Scientist: Which surface of the target does this nanobody cover?

Colleague: It lies along a helix of a CinA family protein from Corynebacterium and reaches across to a neighboring loop, a strand and the end of another helix.

Scientist: The target's sequence is: MISREAVTAMVEGVCRLTGAEPAVAVSGSAGPHEQEGQPAGTVWIAVSVDHRVRSEKKHCDGEPEEVLVATEKRALEFLVEEMEREARQ

The starting nanobody is: QVQLQESGGGLVQAGGSLRLSCAASGSTRRLIITGWYRQAPGKQRELVAHSTIFGNTRYADSVKGRFTISRDNAKNTVYLQMNSLKPEDTAVYYCNAYYLQGSGVAKQYWGQGTQVTVSS

Structure prediction before any mutation:
């Protein structure tokens, strides 16, 4: 599933199963062809920090390998950003 | 599994300096954030400084300009250089780090703490 709802459920599921936070999940199509009606390079990323879930949709250009690298980088960036935001006093 | 080991604490006079080290061992790939917290007697543990894998740093207002966080990735070690120390900096200092697990969980690890005592 390539959707906000799917990736939100994935990250919530990981948190429930492990009893742990923070967490990040990704769902998307690296291509080369569209999947589930979504263009190649469409990804959703969700993070859960301090019992709050944030998600974003991103389009990644390039070959499937480039999409995977960009997705991993953005997922880490998003997770770190949310962790820093929640750490503010 | 990750273990964090602090060193460099001790007794120092006000105005002095100390450098804390935190060596990480074990499964140390996928570090995402590391830093230092401190806890004085009767107070809550507070963030002192952290550093992210993207090079961003953050400092508590009370230590800005006096403390510097840095890392040596080859040694899996994070440092806290503490200058112009004040009696109010007296606390147990704890190393902290998050490592990303294969499940997507960012797992937190703590060191055992090192005592810093600043005399007037």
């Amino acid at each position: 599933m390539i959707s906000r709802e799917a990736v939100t459920a994935m990250v919530e599921g990981v948190c429930r199963l492990t009893g742990a936070e923070p967490a990040v999940a990704v769902s998307g199509s690296a291509g080369p062809h569209e999947q589930e009606g979504q263009p190649a390079g469409t990804v959703w990323i969700a993070v859960s920090v301090d019992h709050r879930v944030r998600s974003e949709k991103k389009h990644c250009d390039g070959e499937p390998e480039e999409v995977l690298v960009a997705t991993e980088k953005r997922a880490l960036e998003f997770l770190v950003e949310e962790m820093e935001r929640e750490a503010r006093q | 599994q990750v273990q964090l080991q602090e060193s460099g604490g001790g007794l120092v006079q006000a105005g002095g300096s100390l450098r804390l080290s935190c060596a990480a061992s074990g499964s140390t790939r996928r570090l995402i954030i590391t830093g230092w917290y401190r806890q004085a007697p009767g107070k809550q543990r507070e963030l002192v400084a952290h550093s992210t894998i993207f090079g961003n740093t953050r400092y508590a207002d009370s230590v800005k300009g006096r403390f510097t966080i840095s890392r040596d990735n080859a040694k899996n070690t994070v440092y806290l250089q503490m200058n112009s120390l004040k009696p109010e900096d007296t606390a147990v200092y704890y190393c902290n780090a998050y490592y990303l697990q294969g499940s997507g969980v960012a797992k937190q690890y703590w060191g055992q703490g090192t005592q810093v005592t600043v005399s007037s």

How do they meet?

Colleague: With each chain numbered sequentially, the binder's CDR1 rests on target Val80 and Met83, and CDR2 follows that helix from Leu76 to Arg88. CDR3 makes backbone hydrogen bonds to target Pro22 and Val24. All structures and binding changes here come from computer prediction, with nothing measured at the bench.

Scientist: What happens with Thr52 to Asn and Arg58 to Tyr, both in CDR2?

Colleague: They bring a predicted gain, and this variant becomes the reference, the design that further edits build on and are compared with. Asn52 keeps threonine's contacts with target Val80 and Glu84 and adds a hydrogen bond to Glu84. Tyr58 still lies against target Arg88, but without arginine's like charge. Either edit could be responsible.

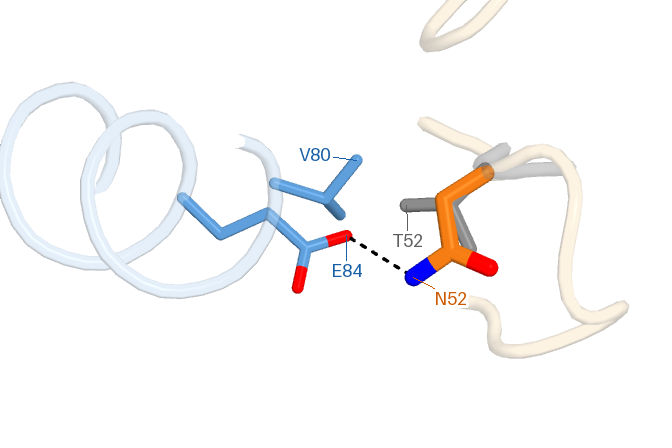
Thr52 to Asn beside target Val80 and Glu84, with the old side chain gray, the new one orange and target residues blue. Here and below, any dashes link polar atoms that lie close in one sampled model; the discussion ignores those that don't recur across predictions.

Scientist: And Gly104 to Asn, in CDR3?

Colleague: The calculation disfavors it. The backbone hydrogen bond to target Val24 survives, and asparagine adds packing against that residue, so the contacts don't explain the loss. Perhaps the loop needs glycine's conformational freedom.

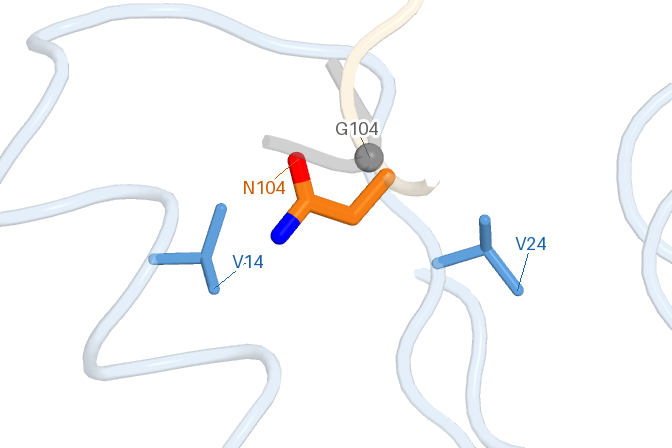
Gly104 to Asn, with target Val14 and Val24.

Scientist: What about His50 to Met in CDR2, with Tyr98 to Leu in CDR3?

Colleague: That is a large predicted loss, and the binder can no longer be placed reliably. In the reference, His50 touches target Glu84 and hydrogen-bonds to Arg88, while Tyr98 covers target Pro22 and Met83. Losing histidine's polar group or tyrosine's broad ring could each matter.

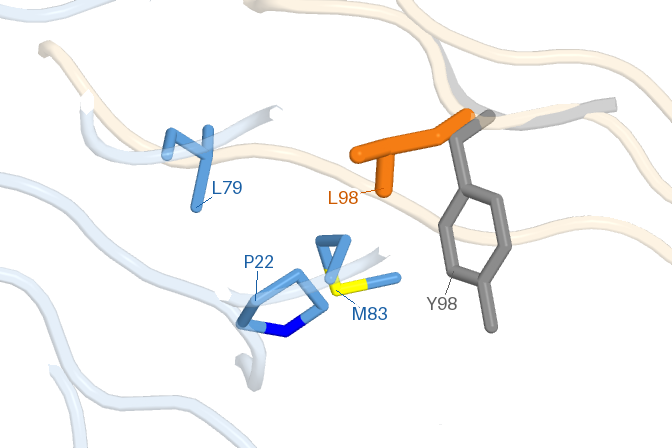
Tyr98 to Leu, with target Pro22, Leu79 and Met83.

Scientist: How does Asn52 to Arg fare?

Colleague: It is strongly disfavored by the calculation. Arginine stays on target Val80 and forms a salt bridge with Glu84, but the binder's Ile32 and Ile33 come off target Met83, and its Phe54 leaves Val80. The long side chain may obtain its charge pair by displacing the hydrophobic contacts around it.

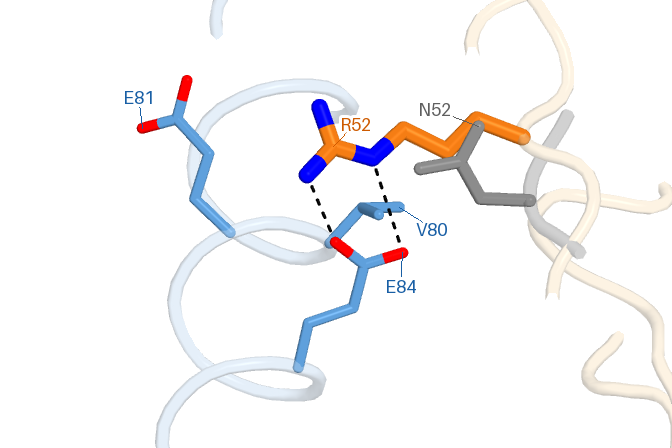
Asn52 to Arg, with target Val80, Glu81 and Glu84.

Scientist: Suppose we pair His50 to Tyr with Asn52 to Thr?

Colleague: The predicted loss is large, with no dependable arrangement of the complex. Both edits replace side chains that hydrogen-bond to the target helix, His50 to Arg88 and Asn52 to Glu84. That may be the cost, though their shares can't be separated.

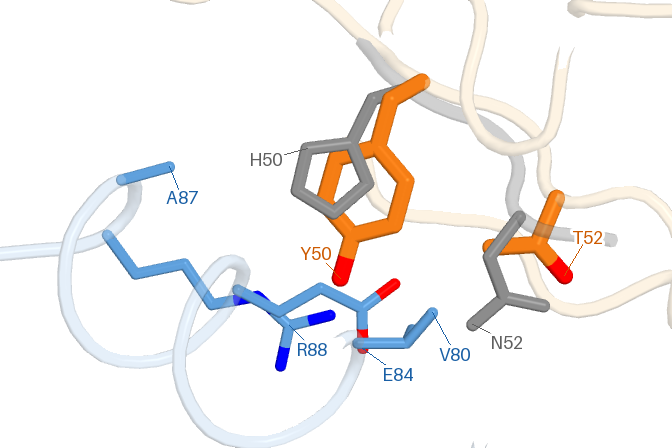
His50 to Tyr and Asn52 to Thr, overlaid on the reference pose, with target Val80, Glu84, Ala87 and Arg88.

Scientist: Staying in CDR2, what does Phe54 to Leu do?

Colleague: It gives a predicted loss. Phenylalanine spans target Leu76, Glu77 and Val80, whereas leucine misses Leu76. Other contacts rearrange, with binder Ile53 reaching Val80 and Tyr58 leaving target Arg88. A broad ring probably covers this stretch of helix better.

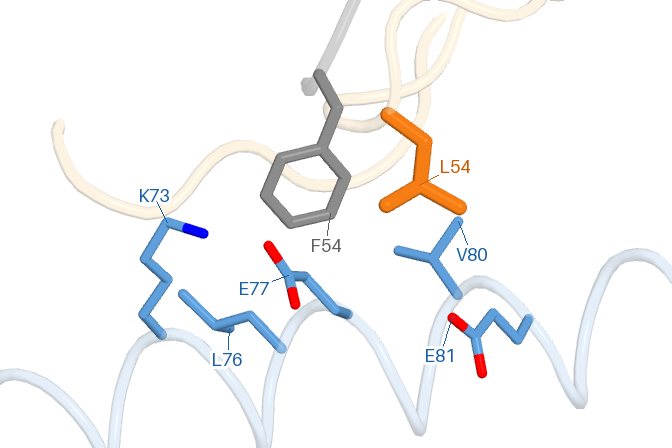
Phe54 to Leu, with target Leu76, Glu77 and Val80.

Scientist: And Phe54 to Pro, Tyr98 to Arg and Gly104 to Pro together?

Colleague: The calculation heavily disfavors them and leaves the binder's position uncertain. The rings that covered target Val80 and Met83 are gone, and proline constrains the backbone where it paired with target Val24. Any of these could contribute.

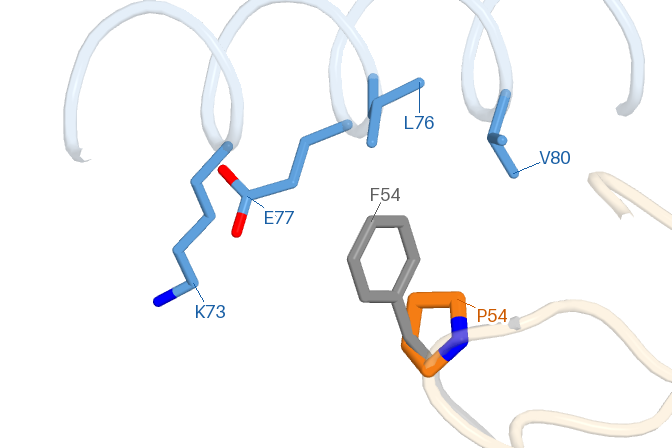
Phe54 to Pro, overlaid on the reference pose, with target Lys73, Leu76, Glu77 and Val80.

Scientist: What of Gly104 to Arg with Val105 to Ile, in CDR3?

Colleague: A large predicted loss follows. Arg104 retains the backbone bond to target Val24, while binder residue 105 shifts from target Thr18 and Ala20 to Ala20 and Ala23. The extra bulk may sit poorly beside the strand, but the contacts hardly explain so large an effect.

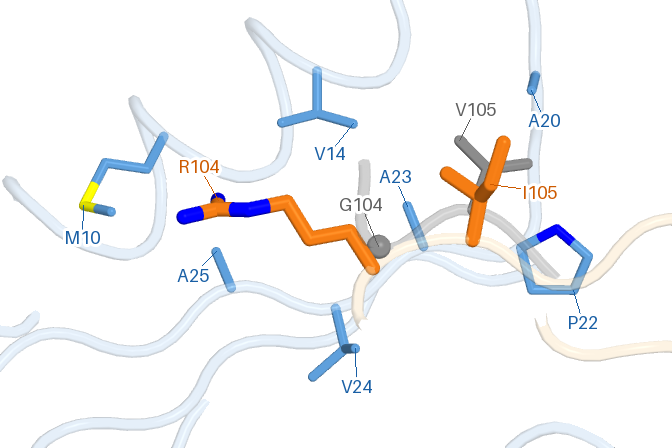
Gly104 to Arg and Val105 to Ile, with target Ala20, Pro22, Ala23 and Val24.

Scientist: In CDR1, how about Ile33 to Leu?

Colleague: This is favored by the calculation and becomes the reference. Isoleucine touches target Val80 and Met83, while leucine touches Met83 and Glu84. The binder's Ile32 picks up Val80, and its framework Leu47 meets target Arg88. Moving the side chain's branch point seems to let the surfaces settle together without adding bulk.

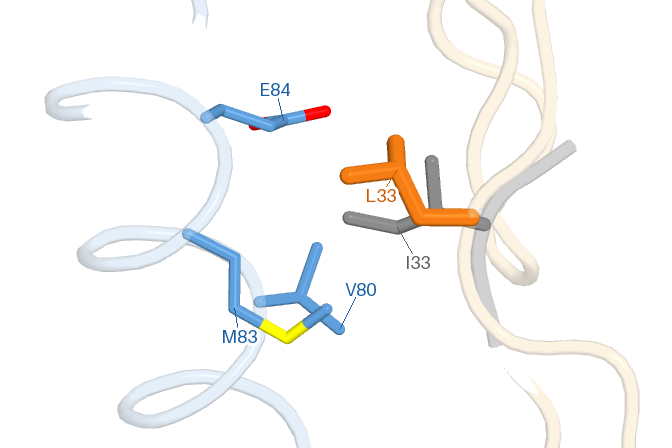
Ile33 to Leu, with target Val80, Met83 and Glu84.

Scientist: What comes of Ile32 to Tyr in CDR1, plus Phe54 to Arg?

Colleague: A large predicted loss, with no trustworthy placement on the target. Ile32 lies on target Val80 and Met83, and Phe54 on Leu76, Glu77 and Val80. More polar replacements may suit this mostly hydrophobic patch poorly, even with Glu77 available to pair with arginine.

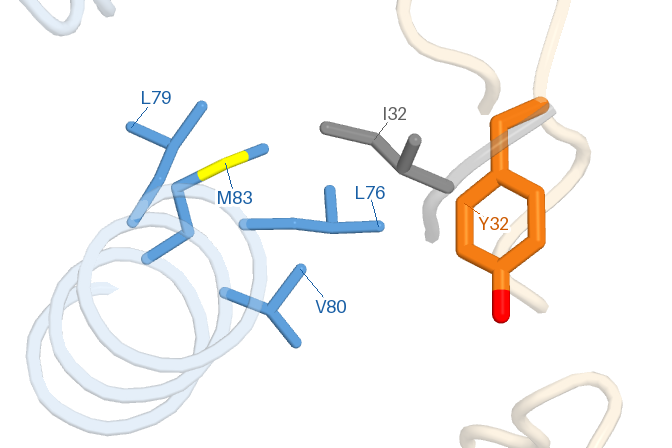
Ile32 to Tyr, overlaid on the reference pose, with target Leu76, Leu79, Val80 and Met83.

Scientist: And Leu31 to Ala, Phe54 to Trp and Lys107 to Arg, one in each CDR?

Colleague: Together they yield a predicted gain, and all three enter the reference. Trp54 meets target Leu76, Glu77 and Val80, as phenylalanine does, but with a larger ring system. Binder residue 31 has no stable contact before or after, and Arg107 newly grazes target Thr18 and Ala20. Tryptophan is a plausible contributor, but its effect isn't isolated.

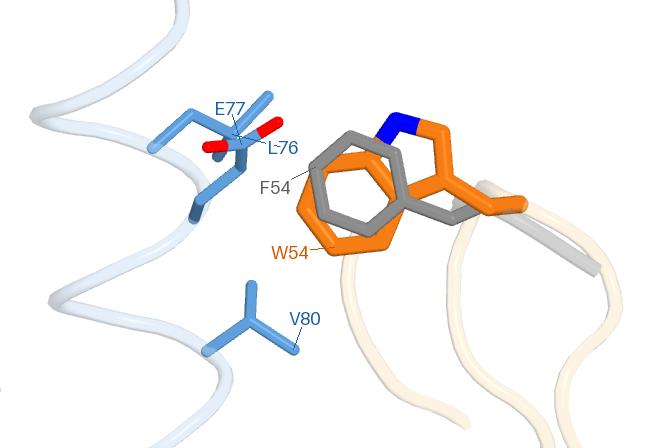
Phe54 to Trp, with target Leu76, Glu77 and Val80.

Scientist: How does Tyr98 to Asp compare?

Colleague: It is disfavored by the calculation. Aspartate keeps contact with target Met83 but loses Pro22. A short, charged side chain is probably a poor substitute for a ring spanning these nonpolar residues.

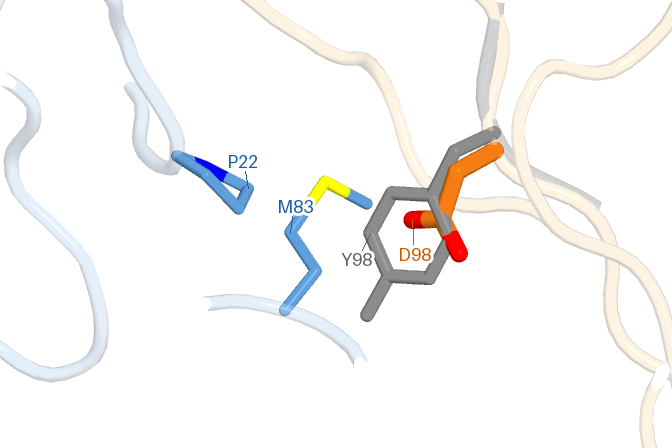
Tyr98 to Asp, with target Pro22 and Met83.

Scientist: What about Asn52 to Gln?

Colleague: The predicted loss is large, and no convincing binding geometry emerges. Asparagine rests on target Val80 and hydrogen-bonds to Glu84. Glutamine offers the same amide one carbon farther out, which suggests, as arginine does, that extra length is hard to accommodate.

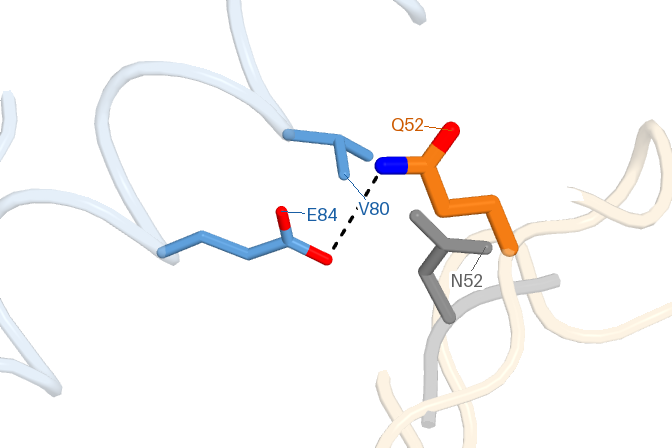
Asn52 to Gln, with target Val80 and Glu84.

Scientist: And Asn52 to Thr on its own?

Colleague: The calculation strongly disfavors this return to the starting residue. Threonine touches target Leu76 in place of Val80 and Glu84. The binder's His50 switches its hydrogen bond from target Arg88 to Glu84, and its Leu33 loses Glu84. This isolates the value of Asn52 in the current reference: apparently both its reach and its amide matter.

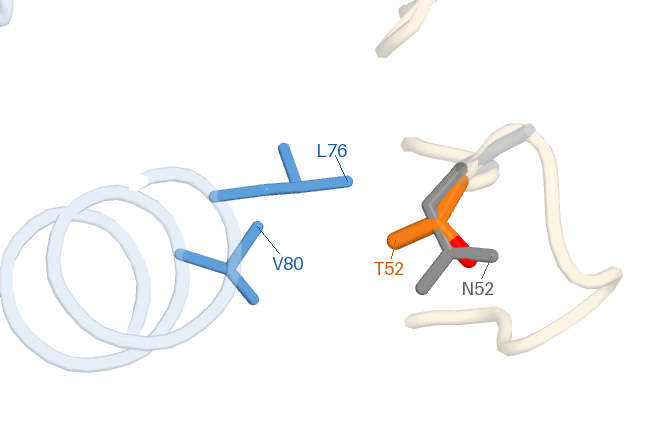
Asn52 to Thr, with the old binder overlaid on the new pose beside target Leu76 and Val80.

Scientist: What do Tyr58 to Gln and Arg107 to Phe give?

Colleague: They give a large predicted loss. Gln58 still touches target Arg88, but the binder's Leu47 and His50 both lose it. Phe107 settles on target Ala20, which arginine only brushes. Tyrosine may help hold Arg88 among its binder partners, although either edit could cause the loss.

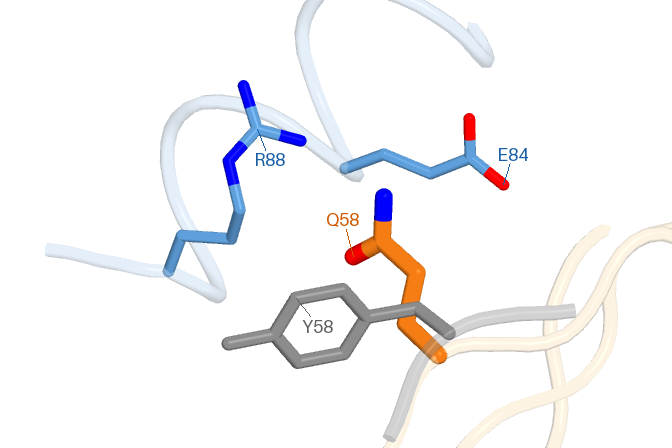
Tyr58 to Gln, with target Glu84 and Arg88.

Scientist: How about Ile32 to Phe, with Leu100 to Val and Val105 to Thr in CDR3?

Colleague: That variant is strongly disfavored by the calculation. Phe32 keeps isoleucine's contacts with target Leu76, Val80 and Met83. Leu100 skims target Val24, Leu76 and Leu79, but valine skims only Leu76. Binder residue 105 moves from target Thr18 to Ala20, and Asn52 loses target Val80. Several small mismatches may add up, with no clear single cause.

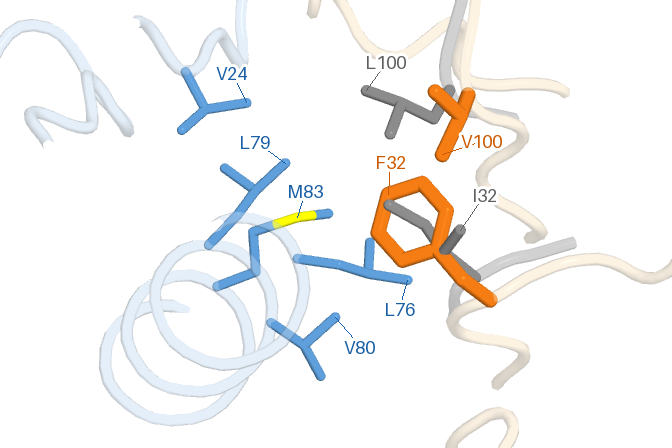
Ile32 to Phe and Leu100 to Val, with target Val24, Leu76, Leu79, Val80 and Met83.

Scientist: Which design comes out best overall?

Colleague: The one carrying Leu31 to Ala, Ile33 to Leu, Thr52 to Asn, Phe54 to Trp, Arg58 to Tyr and Lys107 to Arg. It shows a large predicted gain over the start, with a confidently modelled interface.

Its sequence is: QVQLQESGGGLVQAGGSLRLSCAASGSTRRAILTGWYRQAPGKQRELVAHSNIWGNTYYADSVKGRFTISRDNAKNTVYLQMNSLKPEDTAVYYCNAYYLQGSGVARQYWGQGTQVTVSS

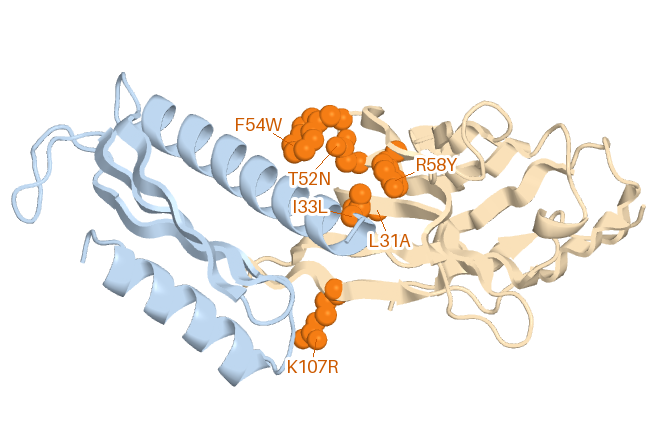
The whole final complex, with the target pale blue, the binder pale orange and side chains that differ from the start as orange spheres.

Scientist: So what does this target want from a binder?

Colleague: The predictions favor hydrophobic cover over target Leu76, Val80 and Met83, supplied by the binder's Ile32, Leu33 and a large aromatic at 54. Farther along the helix, they favor well-placed polar groups, with binder Asn52 bonding to target Glu84 and binder His50 to target Arg88. That arginine is also flanked by the binder's uncharged Leu47 and Tyr58.

In CDR3, they favor Tyr98 across target Pro22 and Met83, Val105 against target Thr18, and backbone pairing from Gly104 and Ala106 to target Val24 and Pro22.

Single edits argue against longer side chains or threonine at binder position 52, leucine at 54, aspartate at 98 and asparagine at 104. The evidence against bulkier residues at 32, or against replacing His50, Tyr58 or Val105, is less direct because those edits come in combinations. Across this surface, the predictions favor preserving the overall fit over adding a salt bridge or contact that disturbs its neighbors.